The starting design is a 68-residue minibinder modelled against an ATP-binding cassette domain-containing protein, whose sequence here may represent a single domain.

Target sequence: MIRVRSLTQVFGEEPEKAIELYRAGRSKQEIFEETGSTVALIDISFDVMRGETFVLMGLSGSGKSTLLRCINRIIEPTSGEAWIDGKDIVPMGEEELREVRRRKLGMIFQNFALLPHRTVLENVAFGLEIQGVPLEERHRKAGEMLQMVGLGGYEDSMPDELSGGMKQRVGLARALTSDPDILLMDEAFSARLKTHESISATEVPWCWSEPSRP

Starting design: REFNLSPGGYLVIASPGPYDPANPPREVRVLDFDRRQHVVDVDEPNPRVRAIVRRARALRRLFDRARQ

A model of the two together, with the target as the first chain:
């Protein structure tokens, strides 16, 4: 179960003043002009129950990717709570966060984030490799995951030999290797794959397309 | 404003126990930042929402299969 309560994220140097101006009814443009800060999320609250599939939808710039990154603590939220299985991740230190991410969270990034010079098998086993799992065991587990996502026989392939759909399945297998309870998928992942720039952009495909807007 | 250019994001939460094929998950919930949360059924009339739900269900099926 995920429980998000009053989650607020403000980028910039004066988050508290930006929140005060927001509560006073100022526009995002006015807030940016006065504080240099951008309000991305204000008082976001929702629950995701076990067994549910939860989808974030809205216009570009509505804070969807920011919210996912706050839930994974890639971004430390300005305020509020994000509970995963009864533990608030917001105040967690780096060591406890690493454990939550390792054991509970699988994240699929916008560009699949596959290691281009490693085989499919090595990509899937990478999390276990970082954890120090012996080669034979991590390759066996990664191979089993590849079978489960329908990629048996592709263990020795390189990422650039795969279709977008196959890359997605490799990313899913990698995320599932630690047996997580939660999958998080950044929607830029799918849209980025549809553009011609997805191949040339091995870098982050974030597109700060505009300065702050109301 | 540091937002993704693409619509949608997905959170898929497994049941705490083993997958039960006799009682598969049926609900997809959508947080629409402009219009509030709502539950989306298979008969959703908005084609944009239906396409997002289809992608979410495909992801769910892969997740569930991998856990079996």
């Amino acid at each position: 179960m995920i429980r998000v309560r009053s989650l607020t994220q403000v980028f910039g140097e004066e988050p508290e003043k930006a929140i005060e101006l927001y509560r006073a009814g100022r526009s995002k443009q006015e807030i940016f002009e006065e504080t240099g800060s951008t309000v991305a999320l204000i008082d976001i609250s929702f629950d995701v129950m076990r067994g549910e599939t939860f989808v974030l939808m809205g216009l570009s710039g509505s804070g969807k990717s920011t919210l996912l990154r706050c839930i994974n603590r890639i971004i430390e939220p300005t305020s509020g709570e994000a509970w995963i299985d009864g533990k608030d991740i917001v105040p967690m230190g780096e060591e406890e966060l690493r454990e939550v991410r390792r054991r509970k969270l699988g994240m699929i990034f916008q560009n699949f984030a596959l290691l281009p010079h490693r085989t499919v098998l090595e990509n899937v086993a990478f999390g276990l490799e970082i954890q120090g799992v012996p080669l034979e065991e991590r390759h066996r587990k990664a191979g089993e995951m590849l079978q489960m996502v329908g990629l048996g026989g592709y263990e020795d392939s390189m990422p650039d030999e795969l279709s977008g759909g196959m890359k997605q399945r490799v990313g899913l297998a990698r995320a599932l290797t630690s047996d997580p309870d939660i999958l998080l998928m950044d929607e830029a992942f799918s849209a980025r794959l549809k553009t011609h720039e997805s191949i040339s952009a091995t870098e982050v495909p974030w597109c700060w397309s505009e300065p702050s807007r109301p | 404003r540091e937002f993704n250019l693409s619509p949608g994001g997905y959170l898929v939460i497994a049941s705490p126990g083993p997958y039960d094929p006799a009682n598969p998950p049926r609900e997809v919930r959508v947080l629409d930042f402009d219009r509030r949360q709502h539950v989306v059924d298979v008969d959703e009339p908005n084609p944009r929402v239906r396409a997002i739900v289809r992608r979410a269900r495909a992801l769910r099926r892969l997740f569930d299969r991998a856990r079996q």

All structures and effects on binding come from computer modelling, not from measurement. The binder pairs its first two strands with target strands through backbone hydrogen bonds, setting its Leu11, Ile13 and Leu31 against hydrophobic side chains. Its helix lays Leu59, Leu62, Phe63 and Ala66 across target Leu172, Leu176, Leu183 and Met185. Each variant makes a substitution in the current lead, the best binder design up to that point.

R60L replaces a helix arginine that hydrogen-bonds to the backbone of target Gly51 and Glu52. The model suggests that this leaves affinity lower than before, and the starting design remains the current lead. The variant cannot be placed on the target with confidence, so its contacts are unknown, although a leucine side chain could not supply those hydrogen bonds.

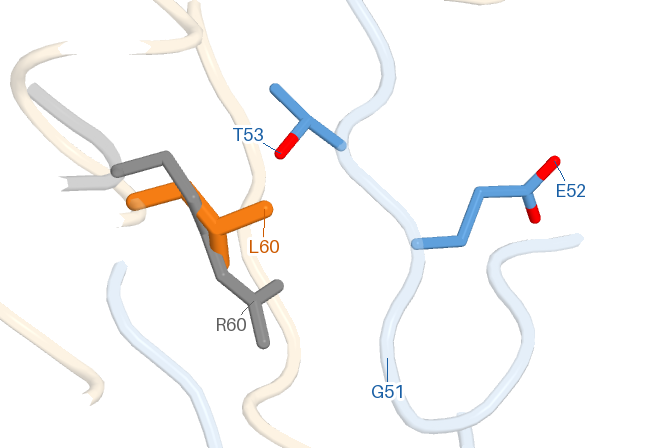
R60L near target Gly51, Glu52 and Thr53, with the old side chain in gray, the new one in orange and target residues in blue. Here and below, any dashes link polar atoms that lie close in one sampled model; the text goes by what most predictions agree on, which may be fewer bonds.

L31Q alters a second-strand leucine that rests against target Phe46, Phe54 and Leu56. The variant shows enhanced predicted binding and becomes the current lead. Gln31 keeps the Phe54 contact and the backbone pairing with target Val55 and Met57. The binder also shifts, adding backbone hydrogen bonds from its Tyr10 to target Glu187 and from its Pro16 to target Gly51. The benefit may come from this adjusted fit more than from the glutamine's own contacts.

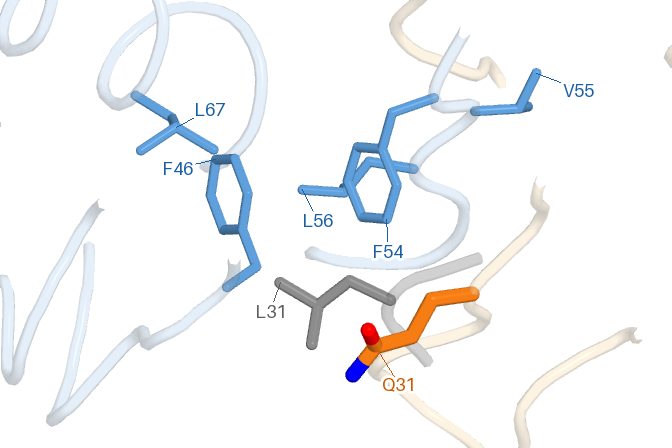
L31Q among target Phe46, Phe54, Val55 and Leu56.

G9T adds a side chain to a loop glycine that only grazes target Met57, Lys64, Glu187 and Phe189. Should the binder carry it, affinity is expected to fall, so glycine stays. Thr9 contacts and hydrogen-bonds to target Lys64 and Asp186. These additions do not explain the loss, but a branched residue may strain a loop suited to glycine.

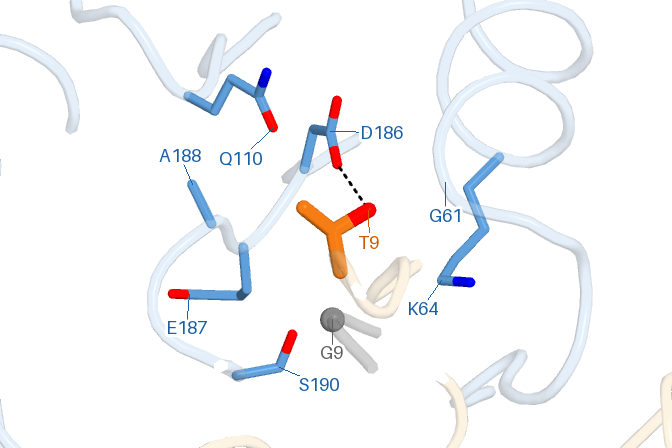
G9T beside target Lys64, Asp186 and Glu187.

P47F changes a helix proline with no consistent target contact. It weakens predicted affinity and is not kept. Phe47 reaches target Glu197, but binder Tyr10 and Ile52 both lose contact with target Met57. An aromatic ring against a charged side chain is probably poor compensation for that hydrophobic packing.

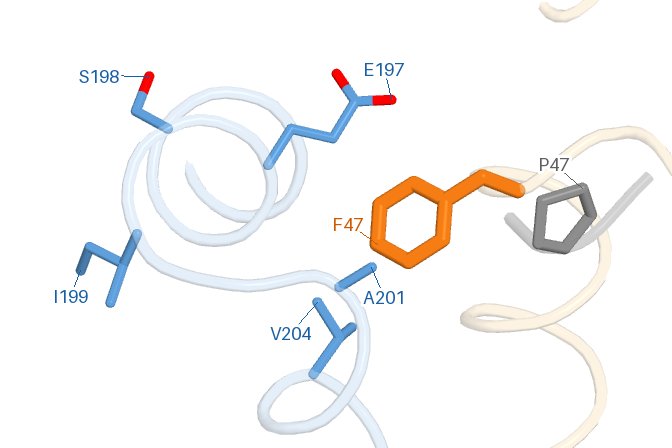
P47F with target Glu197, Ile199 and Val204.

L62F enlarges a helix leucine that touches target Met148 and Trp208. The model puts affinity about where it was, and the current lead stands. Phe62 retains both partners and adds target Val149 and Leu172, while binder Glu27 loses its backbone pairing with target Thr53. The patch seems to accept a larger hydrophobic residue without rewarding it.

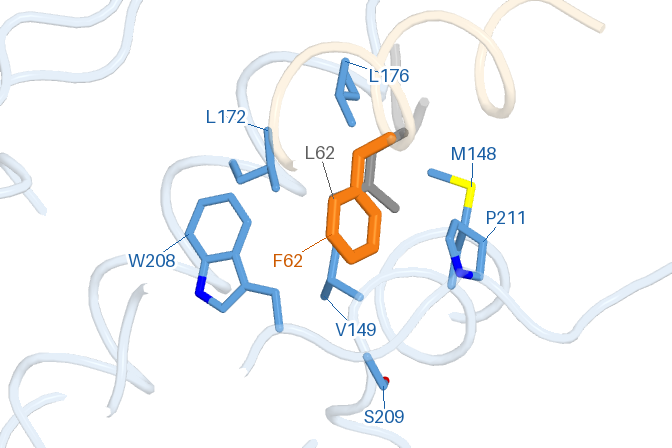
L62F among target Met148, Val149, Leu172 and Trp208.

F33A trims a loop phenylalanine that lies against target Ile44, Phe46, Leu56 and Leu59 and shares a backbone hydrogen bond with Met57. Predicted binding is greatly enhanced, and L31Q+F33A becomes the current lead. Ala33 only brushes target Met57 and Gly58, but binder Gly8 gains a hydrogen bond to target Lys64, binder Leu11 meets target Leu56, and binder Ser15 meets target Arg50. Despite its own contacts, the bulky ring may have kept the first strand from settling.

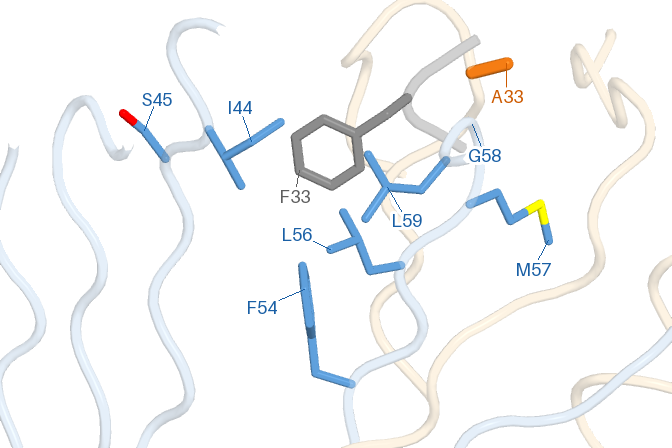
F33A near target Ile44, Leu56, Met57, Gly58 and Leu59.

R48V removes a helix arginine that hydrogen-bonds to target His196 and the backbone of Leu193. With valine here, affinity is expected to hold roughly steady, and the substitution is not adopted. Val48 touches the same two residues without hydrogen bonding, which suggests that those bonds contribute little or that nonpolar contact can replace them.

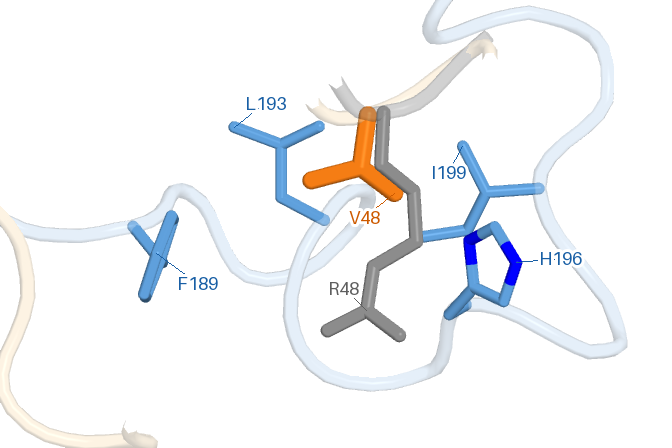
R48V beside target Leu193 and His196.

R35W replaces a third-strand arginine that hydrogen-bonds to the backbone of target Ile42 and Asp43. It sharply weakens computed affinity, so arginine is retained. Trp35 leans on target Ile44 and makes neither bond. This target loop appears to prefer a long, flexible hydrogen-bond donor to a rigid aromatic group.

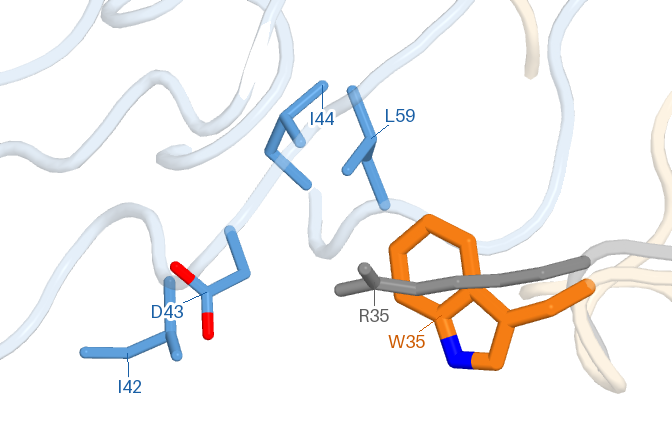
R35W alongside target Ile42, Asp43 and Ile44.

R60I exchanges the helix arginine that, in the current lead, hydrogen-bonds to target Thr53 and the backbone of Gly51. The model indicates lower affinity, and the variant is set aside. Ile60 scarcely reaches Thr53, and binder Ser15 loses its contacts with target Arg50 and Gly51. Together with R60L, this implies that the site needs reach and hydrogen bonding that neither aliphatic residue offers.

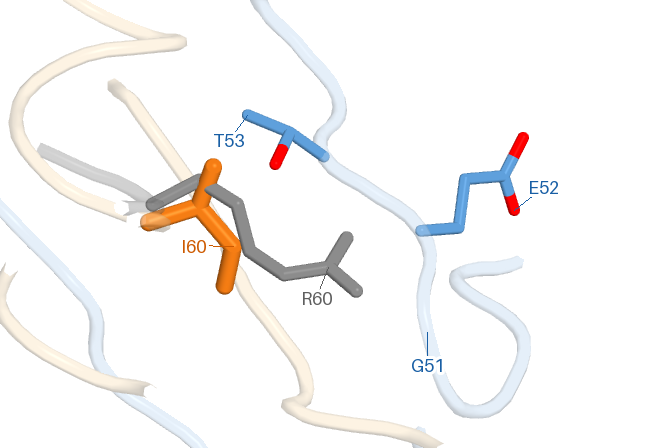
R60I near target Gly51, Glu52 and Thr53.

Q31L restores the original leucine in place of a glutamine that now contacts target Phe54 and Leu56. Modelled binding is diminished, so Gln31 is carried forward. Leucine keeps both contacts and the same backbone pairing, while changes elsewhere are mixed and include a lost salt bridge between binder Arg67 and target Asp181. Glutamine is thus favored with or without F33A, though its local contacts do not show why.

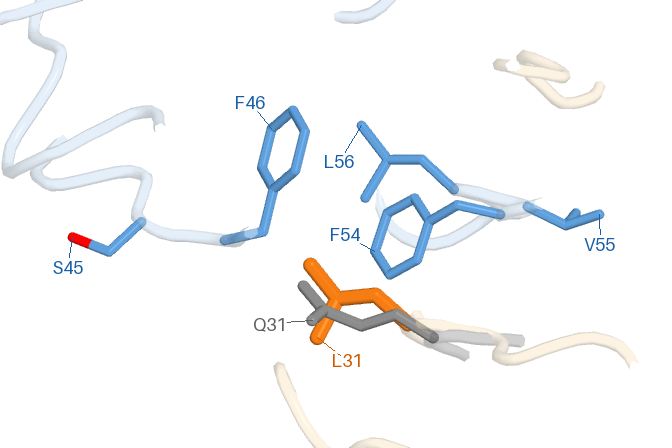
Q31L among target Phe46, Phe54, Val55 and Leu56.

S6H enlarges a loop serine in slight contact with target Gly58 and Phe189. Should the binder carry histidine here, its predicted affinity stays about level, so the current lead is unchanged. His6 settles against target Gly58 and Leu59, while neighboring binder Leu5 leaves target Met57. The gain and loss may roughly cancel.

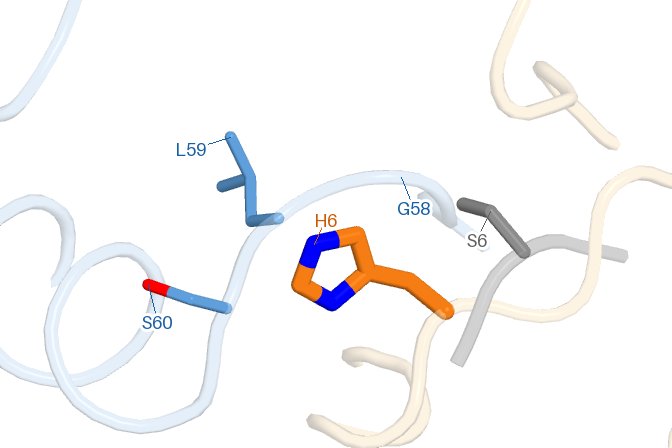
S6H beside target Gly58, Leu59 and Ser60.

D32N neutralizes a second-strand aspartate that only skims target Met57. It greatly weakens predicted affinity and is dropped. Asn32 also makes little contact, and the packing of binder Leu5, Tyr10 and Leu11 against target Met57, Phe189 and Leu56, respectively, is lost as other contacts form. Direct contacts do not account for so large an effect; the aspartate may help maintain the binder's local shape or charge balance.

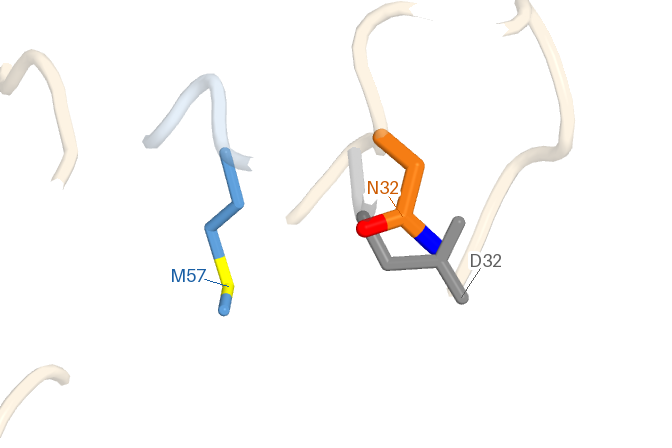
D32N next to target Met57.

S15P replaces a first-strand serine that touches target Arg50 and hydrogen-bonds to the backbone of Gly51 and Glu52. The model suggests that affinity remains much as it was, and serine stays. Pro15, which lacks a backbone amide hydrogen, loses the Glu52 pairing but keeps a backbone bond to Gly51 and contacts target Val48. That nonpolar contact may offset the lost bonding.

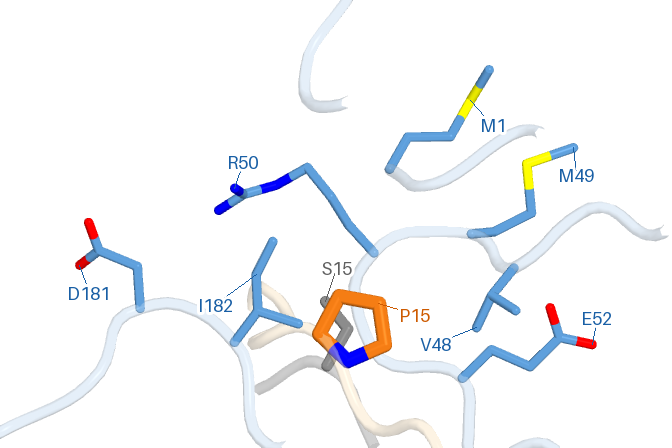
S15P near target Val48, Arg50 and Glu52.

A66E puts an acidic residue in place of a helix alanine that sits against target Met145 and Leu176. Computed binding is severely diminished, and alanine is kept. Glu66 still touches both residues but lies close to target Asp179. Repulsion between like charges, added to the cost of placing a carboxylate on a hydrophobic surface, is the likely cause.

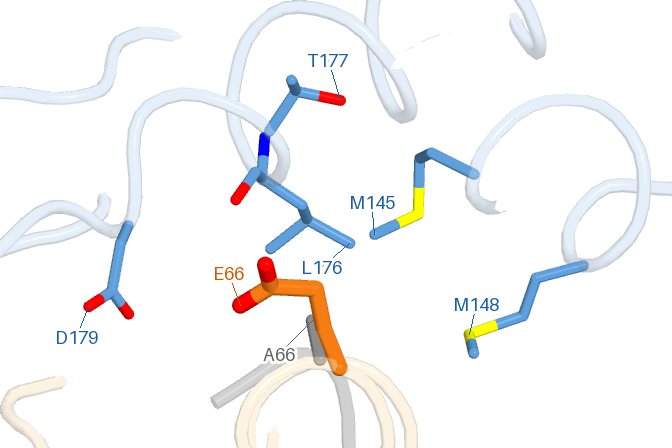
A66E among target Met145, Leu176 and Asp179.

L59E changes a helix leucine nestled against target Leu172, Leu183 and Met185. If the binder carries glutamate here, its affinity is predicted to fall, so leucine remains. Glu59 retains only the Met185 contact, and binder Leu62 and Arg65 lose touch with target Met148. A charge on this nonpolar patch probably loosens the seating of the helix.

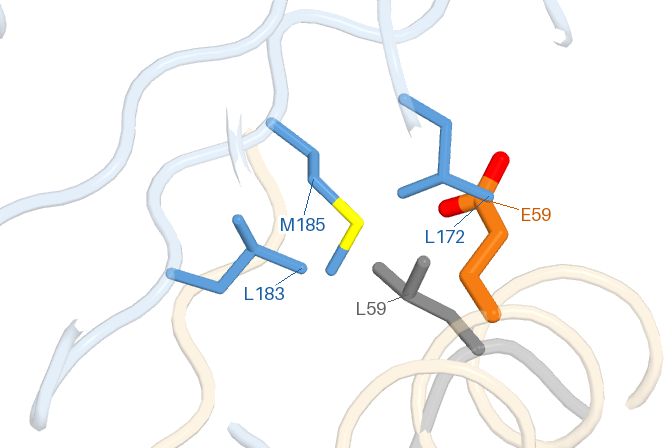
L59E with target Leu172, Leu183 and Met185.

R57L replaces a helix arginine that has no persistent contact with the target. It greatly improves predicted affinity, and the variant becomes the current lead. Leu57 makes only glancing contact with target Thr53, too little to explain the gain. Elsewhere, binder Ile13 and Val28 gain contact with target Phe54 and binder Phe63 with target Asp181, while binder Ser15 and Pro16 lose backbone pairing with target Gly51. Leucine may act indirectly, by altering how the helix sits against the binder's own strands.

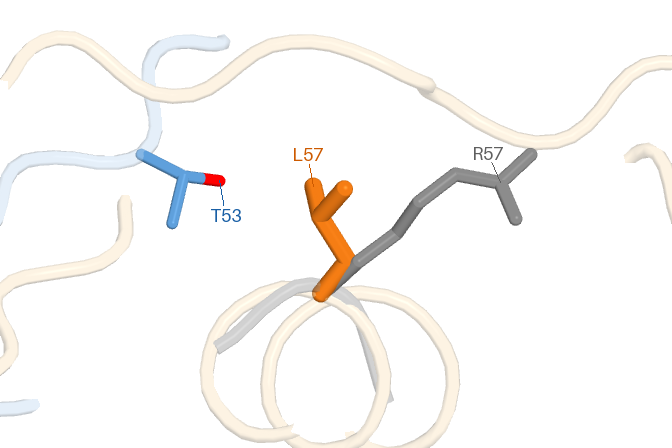
R57L near target Thr53.

The best design overall is L31Q+F33A+R57L, which has a confidently modelled interface and far better predicted binding than the starting design.

Final design: REFNLSPGGYLVIASPGPYDPANPPREVRVQDADRRQHVVDVDEPNPRVRAIVRRALALRRLFDRARQ

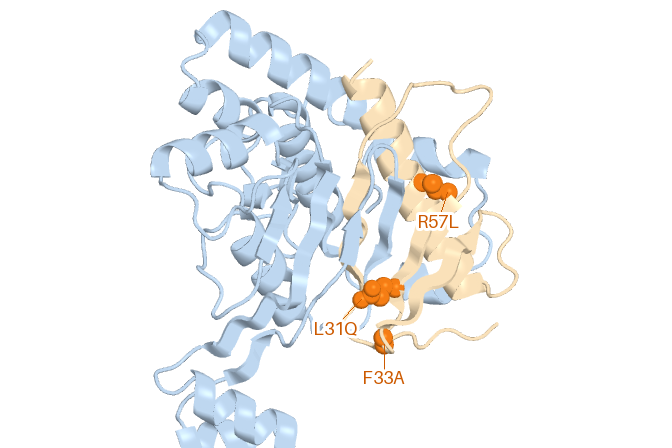
The final complex, with the target in pale blue, the binder in pale orange and the side chains changed by L31Q+F33A+R57L as orange spheres.

Against this target, the predictions favor a binder that combines strand pairing with hydrophobic cover. Binder residues 10 to 15, Arg29 and Gln31 supply the backbone pairing, while Tyr10, Leu11 and Ile13 cover nonpolar side chains on the target's strands. On the binder's helix, Leu59, Leu62, Phe63 and Ala66 meet the surface around target Met148, Leu172 and Leu176. That face is best kept nonpolar, with either leucine or phenylalanine accepted at position 62. At the edges, binder positions 35 and 60 favor arginines that hydrogen-bond to the backbone of target loops, and binder Arg67 forms salt bridges with target Asp179 and Asp181.

Elsewhere in the binder, the predictions prefer Gly9, Gln31, Asp32, a small Ala33, Pro47 and Leu57, even though most of these have little direct contact, and they tolerate the substitutions tried at positions 6, 15 and 48. They argue against acidic residues at 59 and 66, aromatic bulk at 33, 35 and 47, aliphatic replacements at 60, and removal of the charge at 32.